A tryptophan set in a β-strand was the most distinctive residue of the site on the target, an Immunity 22 family protein from Bacillus. All structures and binding effects described here were predicted by computation, not measured in a laboratory.

Target sequence: MKNDVSLWLGCFSDFDELETYTEIKYNEDGDSIPSIFEKDFKLGYYDRDLVEKDWIPDAEDDIEKLLVDFSYDNQLIQQYNNIKLKSKYNTIILIYNYDYN

Starting minibinder sequence: QPLRPAPPPEARALLDGYDEAGAVDPLGRRRRVYAFYNEDGTIAWLVLVPVPDEDPASAPLRRRR

Co-folded model of the target and the binder:
């Protein structure tokens, strides 16, 4: 994979909470209203079409299991496979072509 | 406040396979790891930003002198 990827791991009670957290609304003039996720992390510019997200019912501490079935799961797993998680997570957000800082 | 306050810019980072000079680890990748915490001290979010594969001509020159 030649492009940056930024990965968020968190915990929500269900998928609807993740959907609400990442929801981007628009006003009547067509201007986007930033999501809670964008505000919390002060994301700046990123391509909103290059986001993938998921919520799983049983939290995992194995990063390989958390990354299964995303668009670039083999490449993602290779990039993260040496990370040992000290907590379990059930919420995954990926932004491709984005270097979070 | 719930899990969603704006994270501080200096959130603690957890480094795995990364050294201070930003050198590529033995697996060929640098990583930046940020932990954002709830008020009770548990991790609310973990953010993992791998350094992308880079043009070899540019990557070795990122060291600070």
């Amino acid at each position: 994979m030649k492009n940056d990827v930024s990965l968020w791991l968190g915990c929500f009670s269900d998928f609807d909470e993740l959907e609400t957290y990442t929801e981007i609304k628009y006003n009547e003039d067509g201007d986007s209203i930033p999501s809670i996720f964008e505000k919390d992390f002060k994301l700046g510019y990123y391509d909103r079409d290059l986001v993938e997200k998921d919520w799983i019912p049983d939290a995992e501490d194995d990063i390989e299991k958390l990354l299964v079935d995303f668009s670039y799961d083999n490449q993602l797993i290779q990039q993260y496979n040496n990370i040992k998680l000290k907590s379990k997570y059930n919420t995954i957000i990926l932004i491709y072509n984005y270097d979070y800082n | 406040q719930p899990l969603r306050p704006a994270p501080p810019p200096e959130a603690r980072a957890l480094l795995d396979g990364y050294d201070e000079a930003g050198a590529v680890d033995p697996l060929g990748r640098r990583r930046r790891v940020y932990a954002f915490y709830n008020e009770d001290g548990t991790i609310a979010w973990l953010v993992l930003v791998p350094v992308p594969d880079e043009d070899p001509a540019s990557a070795p020159l990122r060291r600070r002198r």

The binder's second strand paired with the target strand carrying that tryptophan, Trp8. Binder Trp45 lay against it and against target Phe12, Tyr21 and Phe41. Each variant was built on and compared with the current lead, initially the starting design. Mutations always refer to the binder.

## Variant 1

L27R+P50L was predicted to stabilize the complex and became the current lead. Binder Leu50 kept proline's contacts with target Val5, Gln79 and Tyr80 and added a backbone hydrogen bond to Val5. Proline lacks an amide hydrogen, so replacing it plausibly extended the strand pairing. Loop position 27 made no steady contact before or after, but the pose shifted and neither mutation was tested alone.

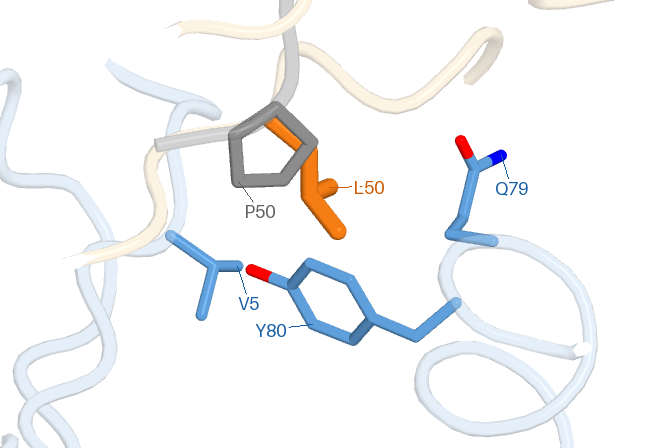
P50L is shown with target Val5, Gln79 and Tyr80, with the old side chain gray, the new one orange and target residues blue. Dashes in these pictures mark polar contacts in a single prediction; the text counts only contacts that most of the models share.

## Variant 2

With V47A+R65H, the modelled interaction got weaker. Binder Ala47, in the second strand, still touched target Trp8 and Tyr100 but offered these rings less nonpolar surface than valine. At the binder's C-terminus, His65 lost arginine's contact with target Phe15. Either change could have been responsible.

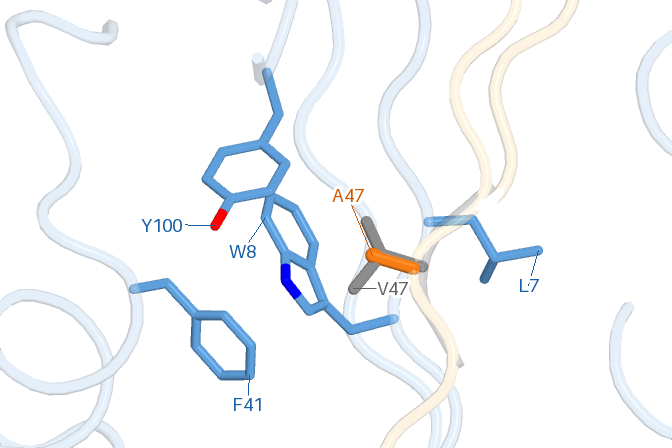
V47A is shown with target Leu7, Trp8, Phe41 and Tyr100.

## Variant 3

L46W was predicted to be strongly deleterious. Binder Leu46 had paired its backbone with target Leu9 and rested against Tyr89. With tryptophan, no reliable binding arrangement emerged, suggesting that the bulky indole suited this strand position poorly.

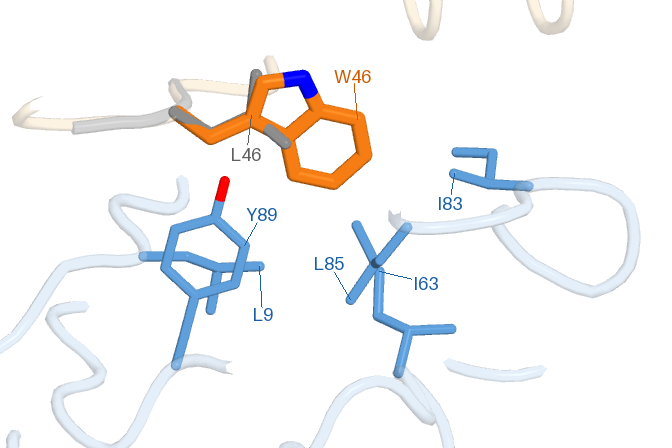
L46W is shown with target Leu9, Ile63, Ile83, Leu85 and Tyr89.

## Variant 4

L50Q+L61A gave a predicted loss. Binder Gln50 kept the backbone bond to target Val5 but no longer packed against it. In the binder's tail, Ala61 gave up leucine's contacts with target Leu50, Glu52 and Tyr96, and the pose shifted. Both mutations removed hydrophobic surface, so the cost could not be assigned to either.

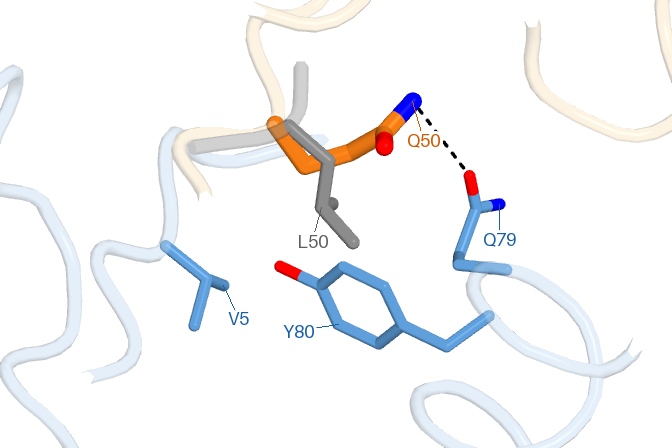
L50Q is shown with target Val5, Gln79 and Tyr80.

## Variant 5

L46W+L50A was predicted to destabilize the complex severely. Binder Trp46 here kept the pairing with target Leu9, touched Leu85 and Tyr89, and hydrogen-bonded to Tyr89. Binder Ala50 lost its packing against target Val5, and binder Ile43 left target Tyr89. Given variant 3, the tryptophan was the likelier cause despite its added contacts.

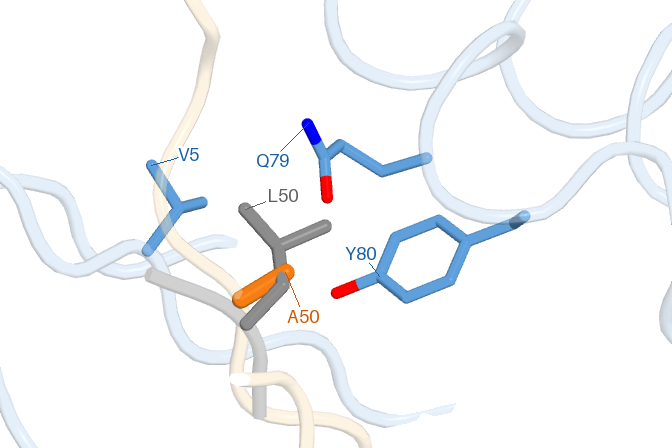
L50A is shown with target Val5, Gln79 and Tyr80.

## Variant 6

P52I was predicted to boost binding and was carried forward. Binder Pro52, in the second strand, had only rested against target Asn3 and Val5. Isoleucine formed a backbone hydrogen bond with Asn3 and packed against target Val5, Tyr72, Gln75, Leu76 and Tyr96. This single mutation probably worked both by extending the sheet and by filling a largely hydrophobic pocket.

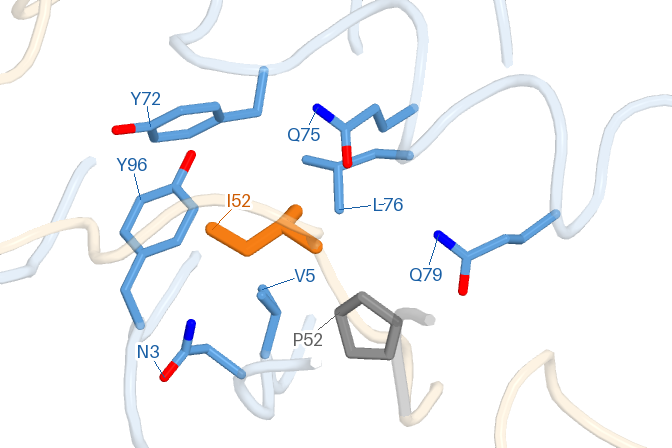
P52I is shown with target Asn3, Val5, Tyr72, Gln75, Leu76, Gln79 and Tyr96.

## Variant 7

R27Q+F36G+R64E was predicted to diminish binding. Binder position 27 lost a salt bridge that arginine had by then formed with target Asp4. Gly36, in the binder's first strand, lost the aromatic packing against target Phe41 and Tyr100. Binder Glu64 lost all of arginine's steady contacts, including a salt bridge to target Asp54. Charge reversal beside target Asp54 and Asp69 was one plausible cause.

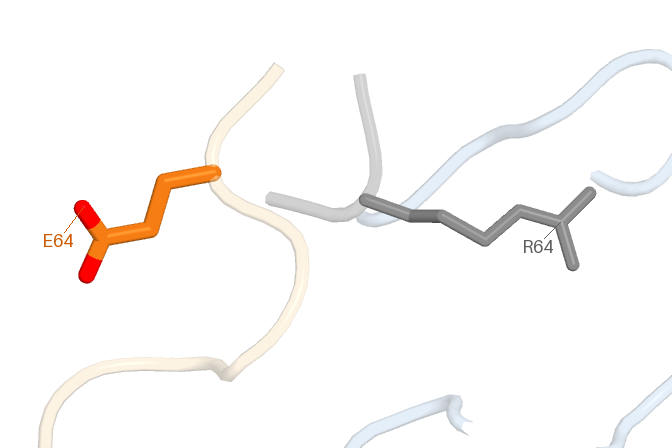
R64E is shown with the old binder laid onto the new pose, with no target residue near enough to draw.

## Variant 8

R27N+R32S was predicted to be neutral and was not retained. Binder Arg27 had contacted target Lys2 and Asp4, while binder Arg32 had formed a salt bridge to target Asp99 and a hydrogen bond to the Tyr100 backbone. Neither replacement made steady contact, suggesting that these charge pairs contributed little, perhaps because water competed for them.

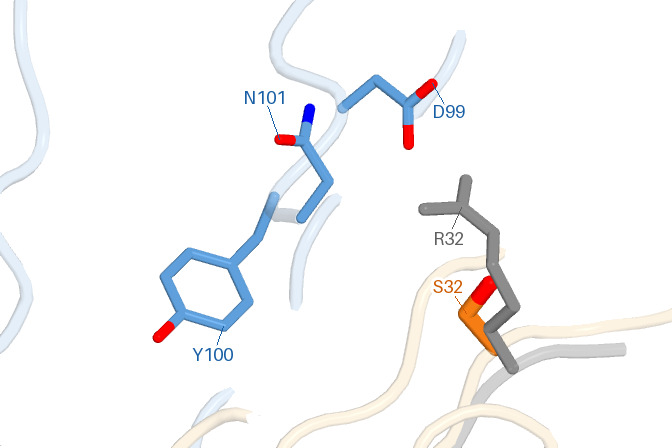
R32S is shown with target Asp99, Tyr100 and Asn101.

## Variant 9

Y18F+V49A+L50G left the modelled interaction about the same and was not kept. Binder position 18 lost contact with target Ile83, while Ala49 retained a backbone bond to target Tyr80. Binder Gly50 lost leucine's packing against target Leu7, Leu76, Gln79 and Tyr80 but still paired with Val5. In this background, the backbone at position 50 apparently mattered more than the side chain.

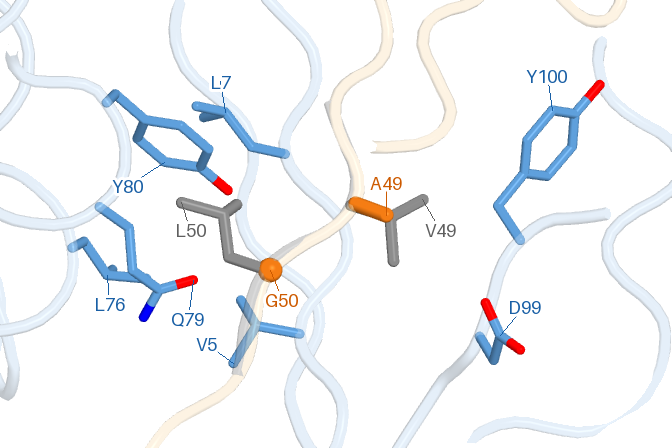
L50G and V49A are shown with target Val5, Leu7, Leu76, Gln79, Tyr80, Asp99 and Tyr100.

## Variant 10

G22N produced no clear predicted change and was set aside. The new asparagine, in a binder loop, reached target Ile83, which glycine had not. Binder Tyr18 left that same residue, so one contact may simply have replaced another.

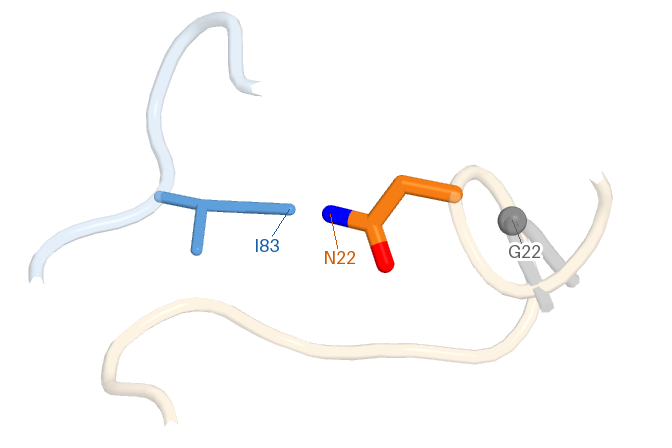
G22N is shown with target Ile83.

## Variant 11

P9E+G22N+I43L gave a large predicted gain and became the current lead. Binder positions 9 and 22 made no steady contact before or after, and Leu43 touched target Tyr89 as isoleucine had. Elsewhere, binder Ala13 and Leu14 gained backbone hydrogen bonds to target Lys86, and binder Leu15 met target Ile83. Removing proline from the binder's helix may have helped that segment settle, but the mutated residues' own contacts did not explain the gain.

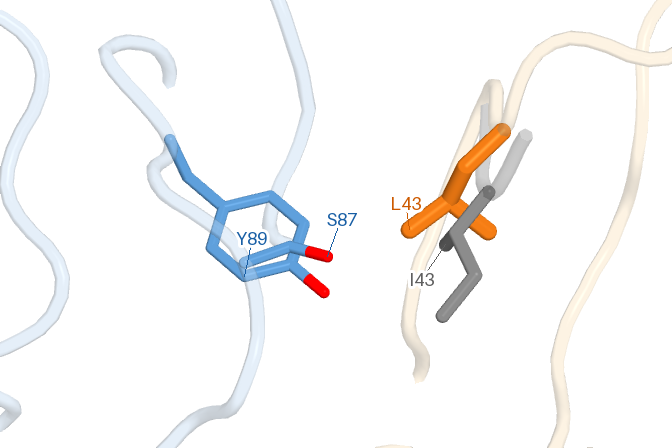
I43L is shown with target Ser87 and Tyr89.

## Variant 12

V49M was predicted to be neutral and was not adopted. Binder Val49 had only grazed the target, whereas methionine reached target Ser6, Asp99 and Tyr100 and made a backbone bond to Tyr80. This fairly polar patch seemed to offer little reward for a longer hydrophobic side chain.

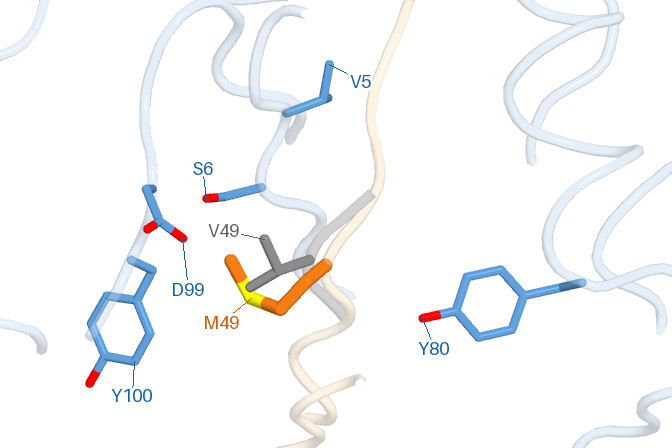
V49M is shown with target Val5, Ser6, Tyr80, Asp99 and Tyr100.

## Variant 13

The modelled interaction weakened with L15M+R27D+I52N. Binder Met15 added contact with target Leu85, and binder Asp27 formed a salt bridge to target Lys2 in place of arginine's bridge to Asp4. Binder Asn52 kept the backbone pairing but lost its packing against target Asn3, Gln75, Leu76 and Tyr96. A polar amide in that pocket was the likeliest cause, though it was not isolated.

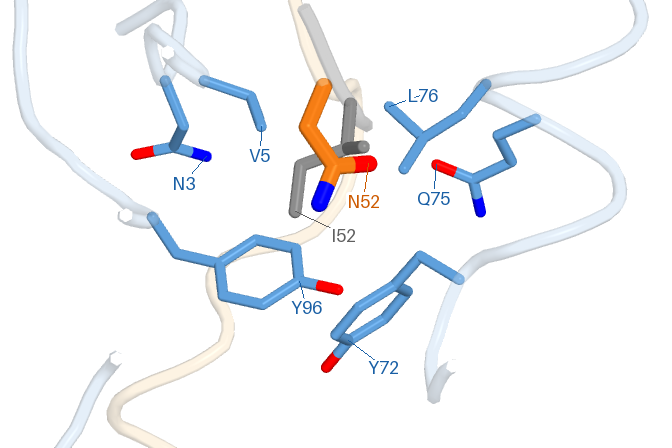
I52N is shown with target Asn3, Val5, Tyr72, Gln75, Leu76 and Tyr96.

## Variant 14

R32A+E39D brought neither a predicted gain nor a loss, and the current lead stood. Binder Ala32 gave up arginine's bonds to target Asp99 and Tyr100, and loop position 39 remained without steady contact. As in variant 8, Arg32 appeared dispensable.

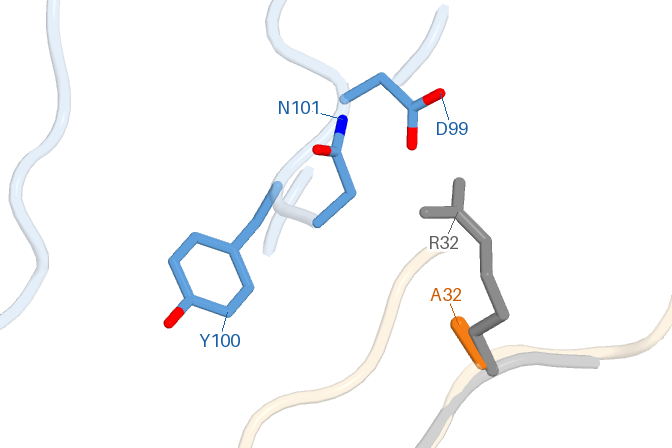
R32A is shown with target Asp99, Tyr100 and Asn101.

## Variant 15

L14I+R31Q+D55G was predicted to be deleterious. Binder Ile14 kept the backbone bond to target Lys86, Gln31 still hydrogen-bonded to target Gln79, and Gly55 gained a backbone bond to target Tyr72. These contacts did not account for the result, although binder Pro26, Arg27 and Leu50 each lost some packing.

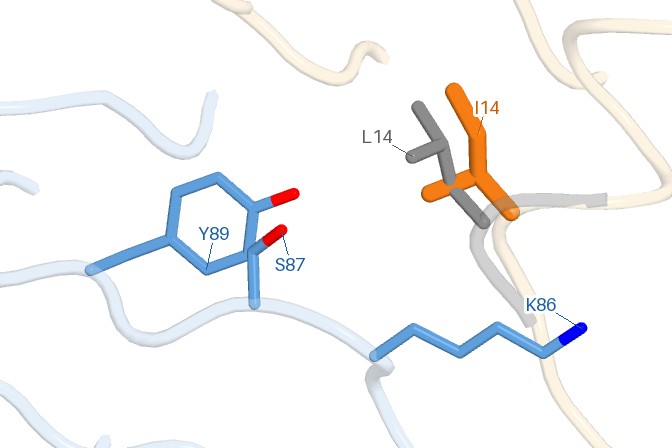
L14I is shown with target Lys86, Ser87 and Tyr89.

## Variant 16

L43A+D53E+R62F was predicted to destabilize the complex. Binder Ala43 no longer reached target Tyr89, and binder Glu53 lost aspartate's salt bridge to target Lys2. Binder Phe62 stayed on target Ser71 but lost arginine's contacts with Asp69, Phe70 and Asp73. An aromatic ring probably suited this acidic patch poorly, though all three mutations removed contacts.

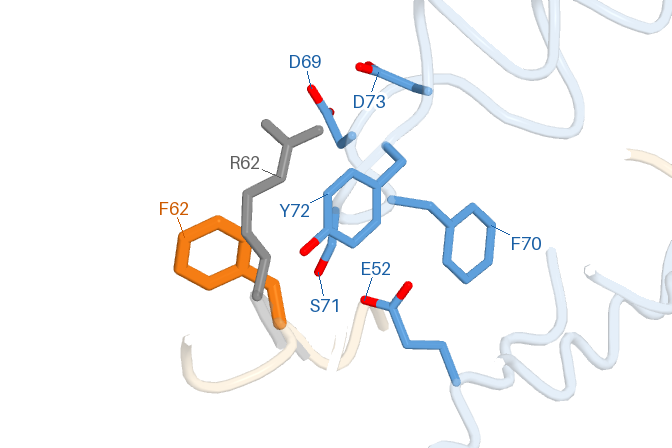
R62F is shown with target Glu52, Asp69, Phe70, Ser71, Tyr72 and Asp73.

## Variant 17

F36L+L50K+P56D resulted in a predicted loss. Binder Leu36 kept contact with target Phe41 but not Tyr100. Binder Lys50 hydrogen-bonded to the backbone of target Gln79 but left Leu7 and Leu76. Binder Asp56 lost proline's packing against target Asn3, Leu50, Tyr72, Tyr96 and Asn97. Since glycine had been tolerated at position 50, the other mutations or the added charge seemed likelier causes than lost leucine packing.

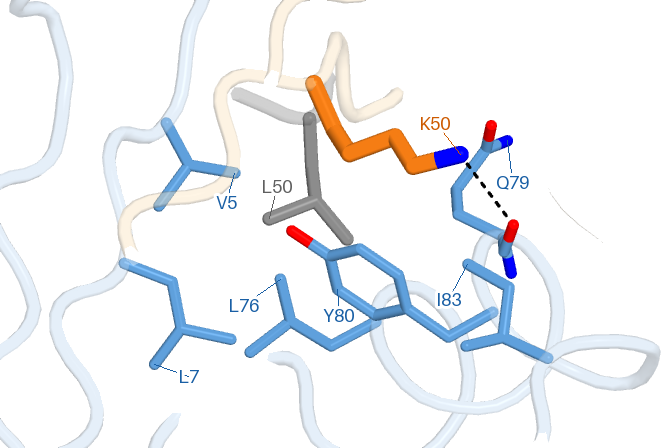
L50K is shown with target Val5, Leu7, Leu76, Gln79, Tyr80 and Ile83.

## Variant 18

I52V+E54D was predicted to be neutral and was not carried forward. Binder Val52 preserved the backbone pairing and the pocket contacts, except with target Tyr96. Binder Asp54 retained glutamate's contacts and added a backbone bond to target Met1. A smaller branched hydrophobic residue thus appeared adequate at position 52.

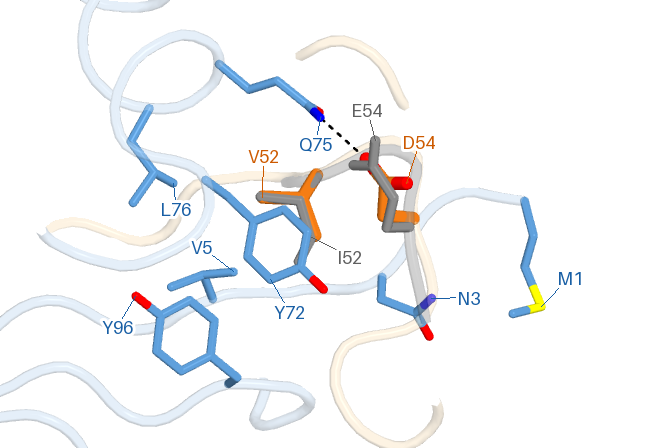
I52V and E54D are shown with target Met1, Asn3, Val5, Tyr72, Gln75, Leu76 and Tyr96.

## The resulting design

Variant 11 was the best design overall, carrying P9E+G22N+L27R+I43L+P50L+P52I. Its interface was modelled with confidence, and its predicted binding was far stronger than that of the starting design.

Final sequence: QPLRPAPPEEARALLDGYDEANAVDPRGRRRRVYAFYNEDGTLAWLVLVLVIDEDPASAPLRRRR

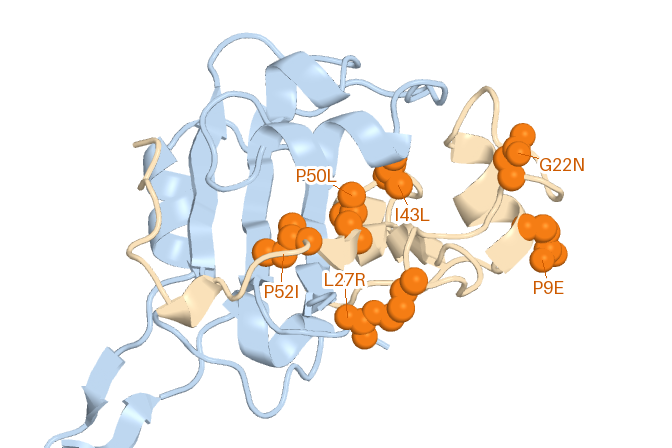
The final complex is shown with the target pale blue, the binder pale orange and the side chains that differ from the start as orange spheres.

## What the predictions favored

The predictions favored a continuous strand pairing, with binder positions 46, 48, 50 and 52 bonded to target Leu9, Leu7, Val5 and Asn3, and no proline at 50 or 52. Binder position 52 suited isoleucine or valine against target Tyr72 and Leu76, while position 46 suited leucine over tryptophan. Position 50 tolerated glycine, although variants with glutamine or lysine there fared worse. Binder Trp45 and Leu48 packed against the target from start to finish but were never mutated.

Evidence from combined mutations also favored nonpolar contact from binder Phe36 and Val47 to target Tyr100, Leu43 to target Tyr89, and Pro56 and Leu61 to target Tyr96. It likewise supported binder Arg62 and Arg64 beside target Asp73 and Asp54. The largest predicted gain coincided with backbone bonds from the binder's helix to target Lys86.

Salt bridges from binder positions 27 and 32, and extra bulk at 49, offered little predicted benefit. The changes to avoid were tryptophan at 46 and, less certainly, a polar residue at 52, smaller side chains at the nonpolar contacts, and loss of positive charge in the tail.